# Fitting a nanobody to a cyclic nucleotide-binding domain

How does a binder grip a surface that is both greasy and charged? This site, on a cyclic nucleotide-binding domain-containing protein from Bullifex porci, mixes aromatic and aliphatic side chains with lysines and arginines. Covering the first kind can pay, while burying the second without a partner can be costly. All structures and binding changes here are computed, with none measured in the lab.

Target: MEQGVNMVREAKYKKGNIIYRQGEAANEIFFIKYGSVYLYLDYKKEGEKLISIAREGKVFGELGVIESKPRTMTAVAADETIVTIVDKESFPSYIKENQNKMIIIMESLSSRIRAQSQKLVKACKVVATYLEEKESKKSVDKALIEKMKTLAAEDRRAKG

Starting nanobody: QVQLQESGGGSVQAGGSLRLSCVASGSSRSFAAMDWYRQAPGKQRELVAGILEVGNTNYGDFVKGRFTISRDNAKNTVYLQMDSLKPEDTAVYYCAAIELSGGGPPKHYWGHGTQVTVSS

Here is the predicted structure of the unmutated complex.
């Protein structure tokens, strides 16, 4: 009667279980009911880096599904973890019936934007300091220096 | 051997502020993540805030912008600025750190905890 409708399921992972690997096709979104998931770049390789931790009540694996692109990171269960798994084809219907899950996705994206903005401001401060030191010795693009100082000052007012 | 030492706890009236610090010693490597957890009597330990070596932060839903986590990677120190404290924030606050082990499961370290008491 109903076709393809119930690719929404629960799964349980033990600590260290690999949920998906970097480079795989992104066909599922995961909502964490319990536990946590580590998201690695270059897992178990030279340059391995922990990029994100998805914790209880949060989402992971959504970007590749939303963008129709491969997994950018390897997801590994940090501890005993229980997830709701929603396949790509079921995602629109699932969100229609579970609008609070869309809020969770939006919060995840907002948090990432804020984190990247903070990193950008820090980078601008470093560059501005470096360029000021070079200005004392040689010609320097003063417009660039003033731009970096303006961005850094805006960050101080926003925090202060 | 890695040790985590919390400081900055104490008693404060509702609406007040505290700043917690946690210093990690016994490892020359920076940690992939440093977190603050809290546990009130009879309740489960819950995440307050976490910060990754790469700078990304996350907060428990109950924080609602009142707390700010930061870290100094050179000193292996994490800070928690707690503002607009409420009696519900009364708990023992624990520092935790995650060390990557080069392909094995990450290692977790916990501090001994520091008491935060918020009176109405």
């Amino acid at each position: 009667m109903e076709q393809g409708v119930n690719m929404v399921r629960e799964a349980k992972y033990k600590k260290g279980n690999i949920i998906y690997r970097q480079g795989e096709a992104a066909n599922e979104i995961f909502f964490i009911k319990y536990g946590s998931v580590y998201l690695y770049l270059d897992y178990k390789k030279e340059g391995e880096k922990l990029i994100s931790i998805a914790r209880e009540g949060k989402v992971f694996g959504e970007l590749g599904v939303i963008e129709s692109k491969p997994r950018t990171m390897t997801a590994v269960a940090a501890d005993e973890t229980i997830v709701t798994i929603v396949d790509k084809e079921s995602f629109p219907s699932y969100i229609k019936e579970n609008q609070n899950k869309m809020i969770i996705i939006m919060e995840s994206l907002s948090s990432r934007i804020r984190a990247q903005s903070q990193k950008l401001v820090k980078a601008c401060k470093v560059v501005a300091t470096y360029l000021e030191e070079k200005e004392s010795k040689k010609s320097v693009d003063k417009a660039l220096i003033e731009k970096m100082k303006t961005l850094a000052a805006e960050d101080r007012r926003a925090k202060g | 051997q890695v040790q985590l030492q919390e400081s900055g706890g104490g008693s404060v009236q509702a609406g007040g502020s505290l700043r917690l610090s946690c210093v990690a010693s016994g490892s020359s490597r920076s940690f992939a993540a440093m977190d603050w957890y809290r546990q009130a009597p009879g309740k489960q330990r819950e995440l307050v805030a976490g910060i990754l070596e790469v700078g990304n932060t996350n907060y428990g839903d109950f924080v609602k912008g009142r707390f700010t986590i930061s870290r100094d990677n050179a000193k292996n120190t994490v800070y928690l600025q707690m503002d607009s404290l409420k009696p519900e924030d009364t708990a023992v606050y624990y520092c935790a750190a995650i060390e990557l082990s080069g392909g094995g499961p990450p290692k977790h370290y916990w501090g001994h905890g520091t008491q935060v008491t918020v009176s109405s």

Numbering runs sequentially along each chain, without an antibody scheme. Each round is compared with the working design, the best so far.

## The CDR3 and CDR2 loops

What is the net effect on binding of proline in place of Gly103 and valine in place of Pro106, both in the binder's CDR3?

Prediction: a large loss. Gly103 only grazes the target's Lys44 and Glu48, while Pro106 rests against its Tyr38. The variant has no reliable bound pose. Moving a proline may reshape the loop, but neither mutation can be blamed alone.

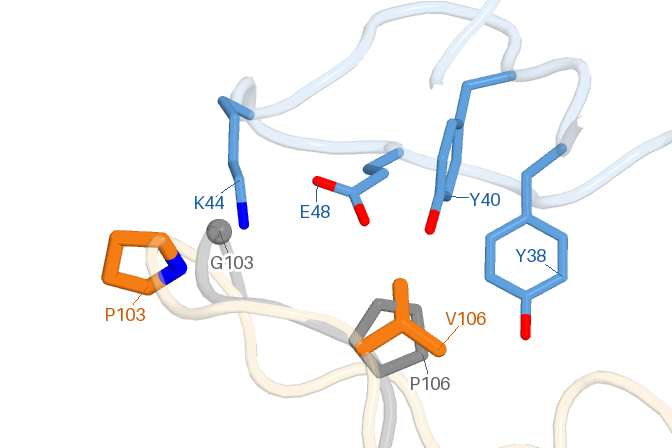
Proline in place of Gly103 and valine in place of Pro106 near target Tyr38, Tyr40, Lys44 and Glu48, with old side chains gray, new ones orange and target residues blue. These views use one predicted model apiece and draw its polar contacts as dashes; the text counts only contacts that most of the models share.

What is the likely effect of leucine in place of Asn56, in CDR2?

Prediction: a large loss in binding. Asn56 hardly reaches the target's Ile51 and Ala115, and with leucine the model cannot place the binder confidently. Such faint contacts do not explain the drop.

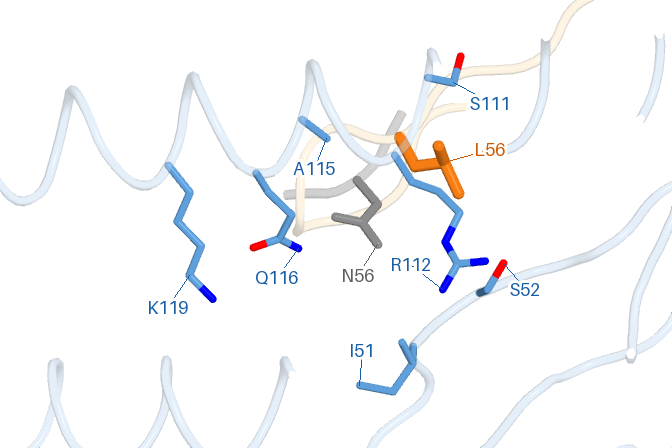
Leucine in place of Asn56, with target Ile51, Ser52, Arg112 and Ala115.

Is binding gained or reduced with valine in place of Leu52, also in CDR2?

Prediction: gained, by a wide margin. Leucine lies against the target's Ser52 and Ile53. Valine keeps both and adds Leu50 and Ile51, while the binder's Val54 also meets Ile51. The shorter side chain probably lets the loop settle closer to the strand. Val52 enters the working design.

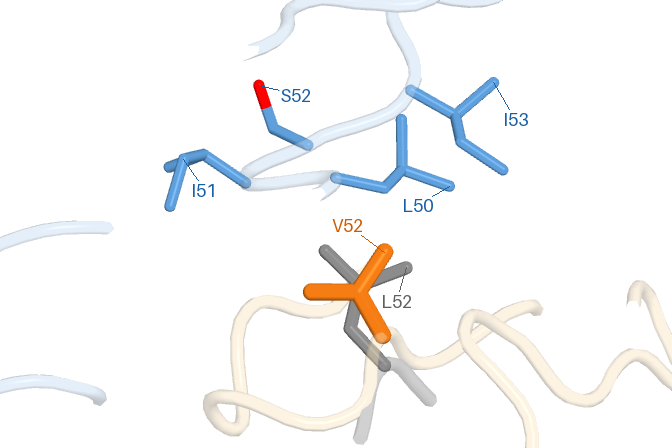
Valine in place of Leu52, with target Leu50, Ile51, Ser52 and Ile53.

Does tyrosine in place of Gly104, in CDR3, reduce affinity?

Prediction: no, it stays about the same. Neither residue makes a lasting contact with the target, and glycine is kept.

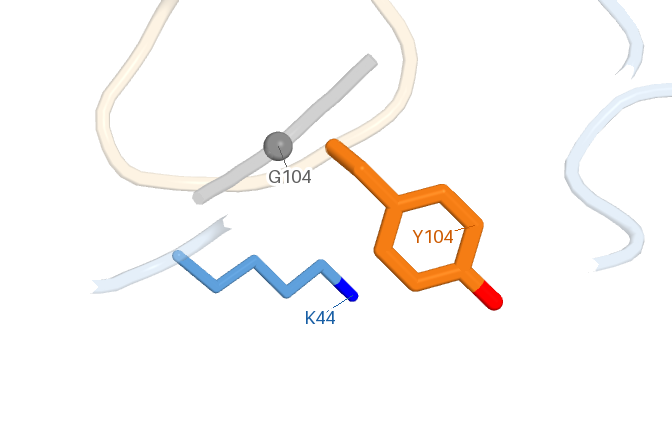
Tyrosine in place of Gly104, with target Lys44.

Would tryptophan in place of Val54, together with leucine in place of Asn56, hurt how the binder sticks?

Prediction: no, this CDR2 pair should help. Val54 touches the target's Lys49 and Ile51, and Asn56 by now hydrogen-bonds to the Ile51 backbone. Afterward, Trp54 bonds to that backbone and covers Ile51 and the helical Ala115, Gln116 and Lys119. Leu56 nestles against the target's Ser52, Ser111, Arg112 and Ala115, though the binder's Val52 loses touch with Ile53.

Both mutations are carried forward, and they share the credit. Leu56 fared badly earlier, so its value seems to depend on its neighbors at 52 and 54.

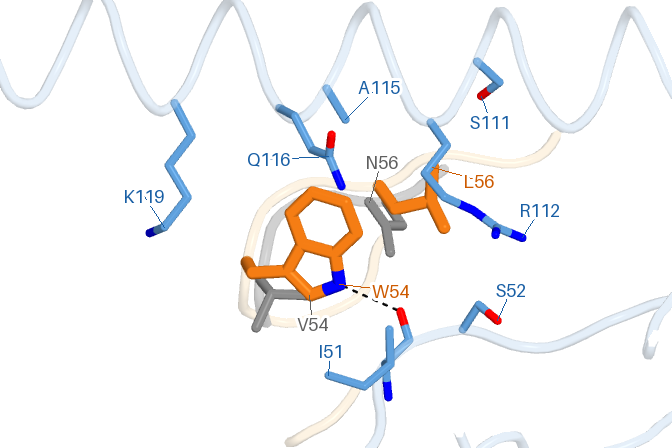
Tryptophan in place of Val54 and leucine in place of Asn56, with target Ile51, Arg112, Ala115, Gln116 and Lys119.

What is the net effect of tyrosine in place of Gly104 on this new background?

Prediction: a net loss in binding. Glycine still has no steady partner, whereas tyrosine now leans on the target's Lys44. An added contact need not help, and the contacts leave the loss unexplained.

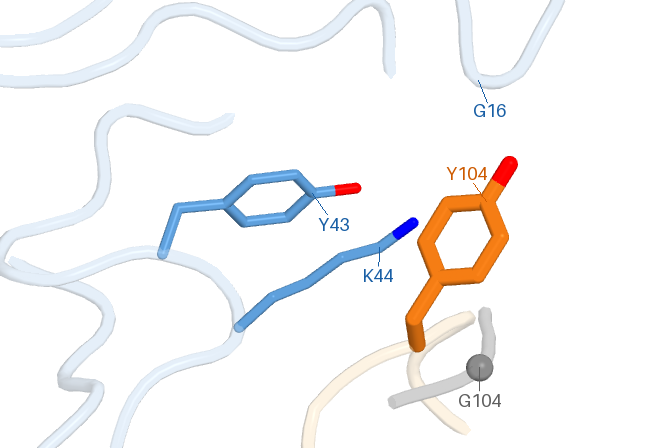
Tyrosine in place of Gly104, with target Gly16, Tyr43 and Lys44.

## Around the target's Arg55

What is the likely effect of leucine in place of Asp35, in CDR1?

Prediction: a large loss in binding. Asp35 forms a salt bridge with the target's Arg55, and the variant finds no dependable pose. Leucine is similar in size but uncharged, so it presumably leaves the arginine poorly compensated.

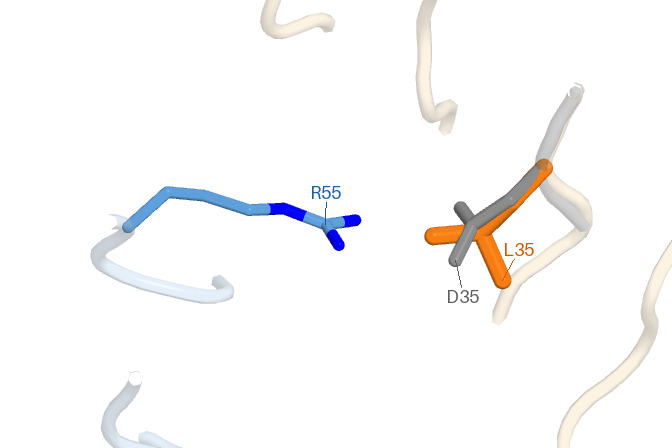
Leucine in place of Asp35, laid onto the earlier design's pose, with target Arg55.

Is binding gained or reduced with aspartate in place of Asn58, in CDR2?

Prediction: gained. Asn58 already touches and hydrogen-bonds to the target's Arg55. Aspartate has nearly the same shape and turns this into a salt bridge, so the charge is the likely benefit. Asp58 joins the working design.

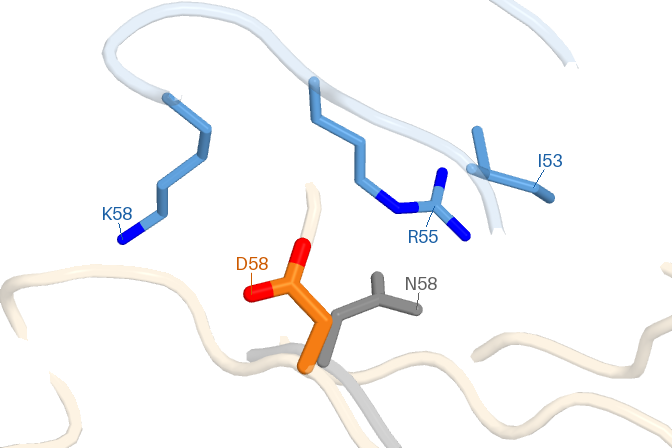
Aspartate in place of Asn58, with target Ile53, Arg55 and Lys58.

## Between strand and helix

Does asparagine in place of the binder's Trp54 reduce affinity?

Prediction: yes, sharply. Asparagine preserves the hydrogen bond to the target's Ile51 backbone but gives up the packing on Ile51, Ala115, Gln116 and Lys119. The binder's Leu100 picks up target Leu50, to little avail. The hydrogen bond alone appears insufficient.

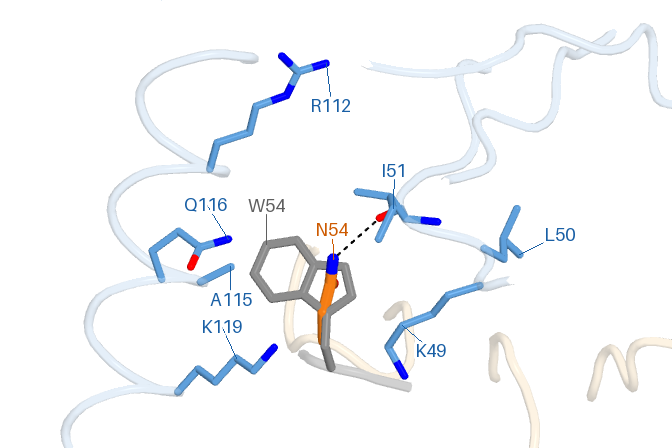
Asparagine in place of Trp54, with target Ile51, Ala115, Gln116 and Lys119.

Would glycine in place of Trp54 hurt binding?

Prediction: yes, it should hurt. Both the hydrogen bond and the broad packing vanish, leaving a glancing touch on the target's Lys119, and the binder's Leu100 again reaches Leu50. The contacts do not show why glycine costs less than asparagine.

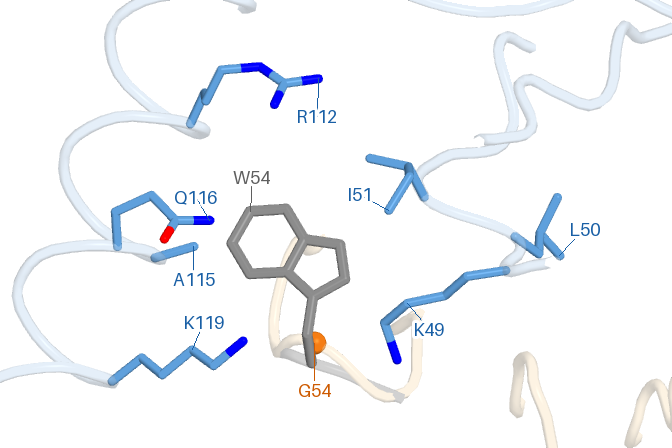
Glycine in place of Trp54, with target Ile51, Ala115, Gln116 and Lys119.

What is the net effect of methionine in place of Trp54?

Prediction: a net loss in binding. Methionine packs against the target's Lys49 and Lys119 but misses Ile51, Ala115 and Gln116. The binder's Leu56 also loses Arg112, and its Leu100 loses Tyr40. Tryptophan's advantage seems to be a wide, rigid ring that can also donate a hydrogen bond.

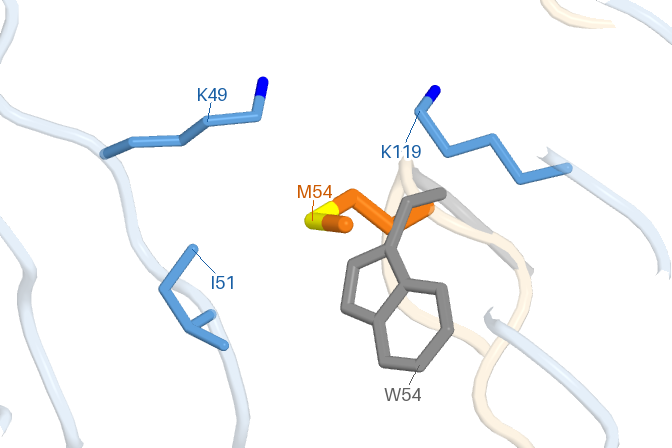
Methionine in place of Trp54, with the old binder laid onto the new pose, beside target Lys49, Ile51 and Lys119.

What is the likely effect of alanine in place of the binder's Val52?

Prediction: a large loss in binding. Valine now sits against the target's Ile51, and with alanine no trustworthy pose emerges. Taken with the leucine comparison, this suggests a snug space that leucine overfills and alanine underfills.

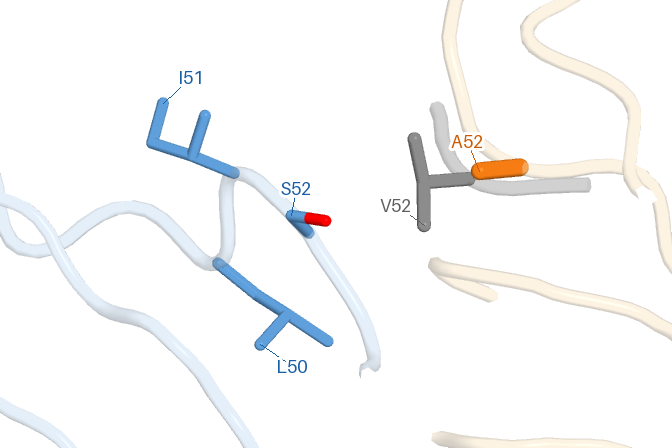
Alanine in place of Val52, with target Leu50, Ile51 and Ser52.

## Across the strand surface and its borders

Is binding gained or reduced with glycine in place of the binder's Asp35?

Prediction: greatly reduced. The carboxylate that pairs with the target's Arg55 is gone, and the pose becomes uncertain even with the binder's Asp58 present. Since leucine and glycine both do badly, the missing charge is a likelier cause than size.

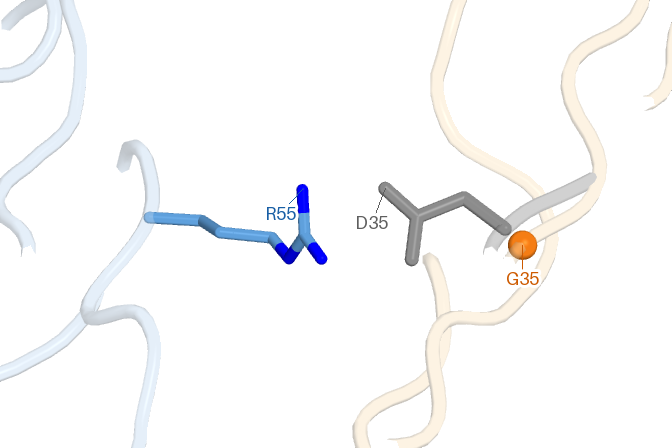
Glycine in place of Asp35, laid onto the earlier design's pose, with target Arg55.

Does proline in place of Leu100, in CDR3, reduce affinity?

Prediction: yes, it does. Leucine presses on the target's Tyr40, while proline merely brushes Glu48. The binder's Ser101 gains a backbone hydrogen bond to Glu48, and its Val52 and Asp58 gain packing on Leu50 and Arg55 respectively. These apparently cannot repay the lost tyrosine contact or a stiffer loop.

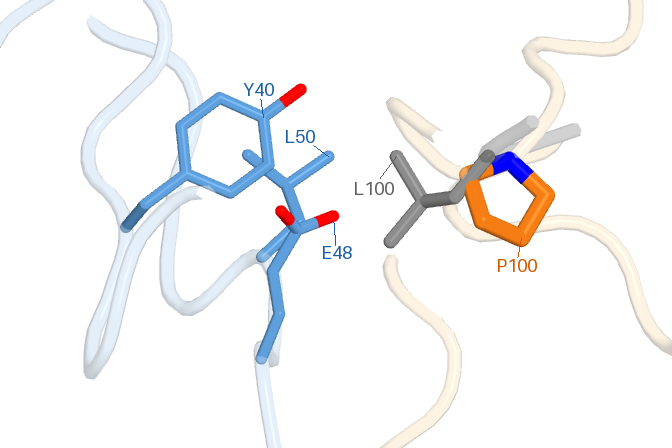
Proline in place of Leu100, with target Tyr40, Glu48 and Leu50.

Would phenylalanine in place of Leu56, in CDR2, hurt binding?

Prediction: yes, badly. The ring keeps the target's Ser52, Arg112 and Ala115 and trades Ser111 for Ile51. Nearby, the binder's Glu53 loses its salt bridge to Lys49, and its Trp54 loses both the Ile51 hydrogen bond and the Ala115 contact. The extra bulk probably displaces these neighbors.

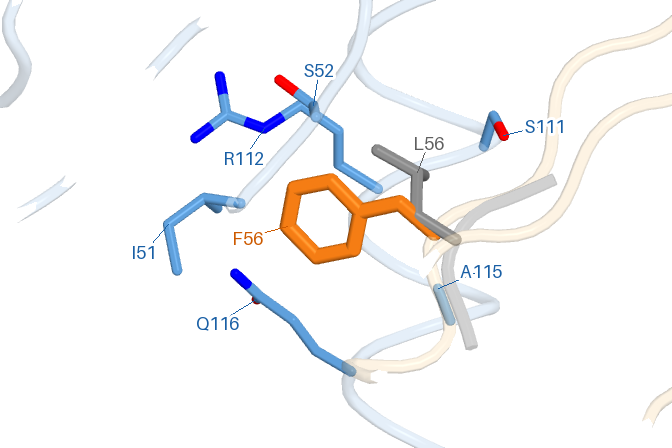
Phenylalanine in place of Leu56, with target Ile51, Ser52, Ser111, Arg112 and Ala115.

What is the net effect of tyrosine in place of Pro106, in CDR3?

Prediction: a large loss in binding. Tyrosine retains proline's contact with the target's Tyr38 and adds packing and a hydrogen bond with Tyr40, so the contacts do not account for the result. Proline may hold the loop in shape, which would also fit the earlier variant carrying valine here.

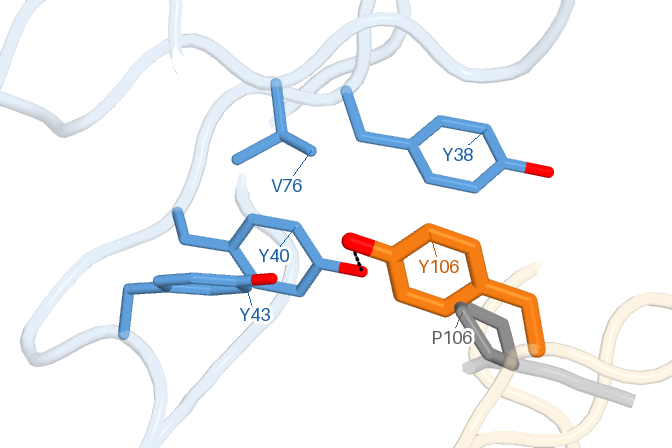
Tyrosine in place of Pro106, with target Tyr38, Tyr40, Tyr43 and Val76.

## What this target wants

The best design carries Val52, Trp54, Leu56 and Asp58, all in CDR2. It is predicted to bind far better than the starting nanobody, with a confidently modelled interface.

Its sequence: QVQLQESGGGSVQAGGSLRLSCVASGSSRSFAAMDWYRQAPGKQRELVAGIVEWGLTDYGDFVKGRFTISRDNAKNTVYLQMDSLKPEDTAVYYCAAIELSGGGPPKHYWGHGTQVTVSS

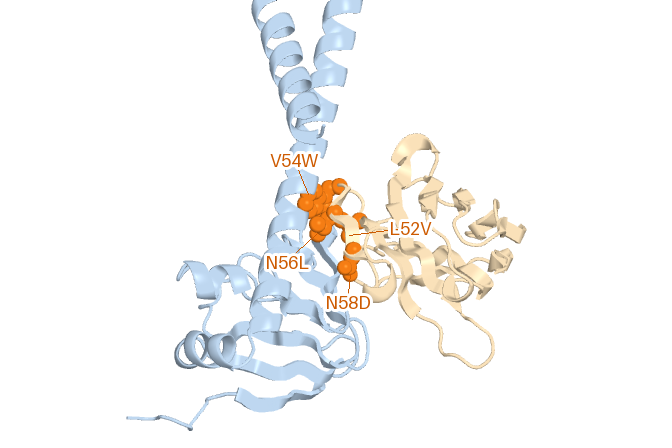
The final complex, with the target pale blue, the binder pale orange and side chains that differ from the start as orange spheres.

The predictions favor a closely fitted CDR2: valine at 52 against the target's Ile51, tryptophan at 54 spanning strand and helix, and, alongside those two, leucine at 56. They also favor aspartates at binder positions 35 and 58, both paired with the target's Arg55. In CDR3 they favor keeping Leu100 on the target's Tyr40 and Pro106 on its Tyr38.

Other modelled contacts go untested, including salt bridges from the binder's Glu53 and Asp61 to the target's Lys49 and Lys58, and contacts from its Ile98 and His108 to Tyr38.

The predictions weigh against removing the charge at binder position 35, shrinking 52 below valine or 54 below tryptophan, putting proline at 100, or adding aromatic bulk at 56, 104 or 106. Here, fit and charge pairing appear to matter more than simply touching more of the target.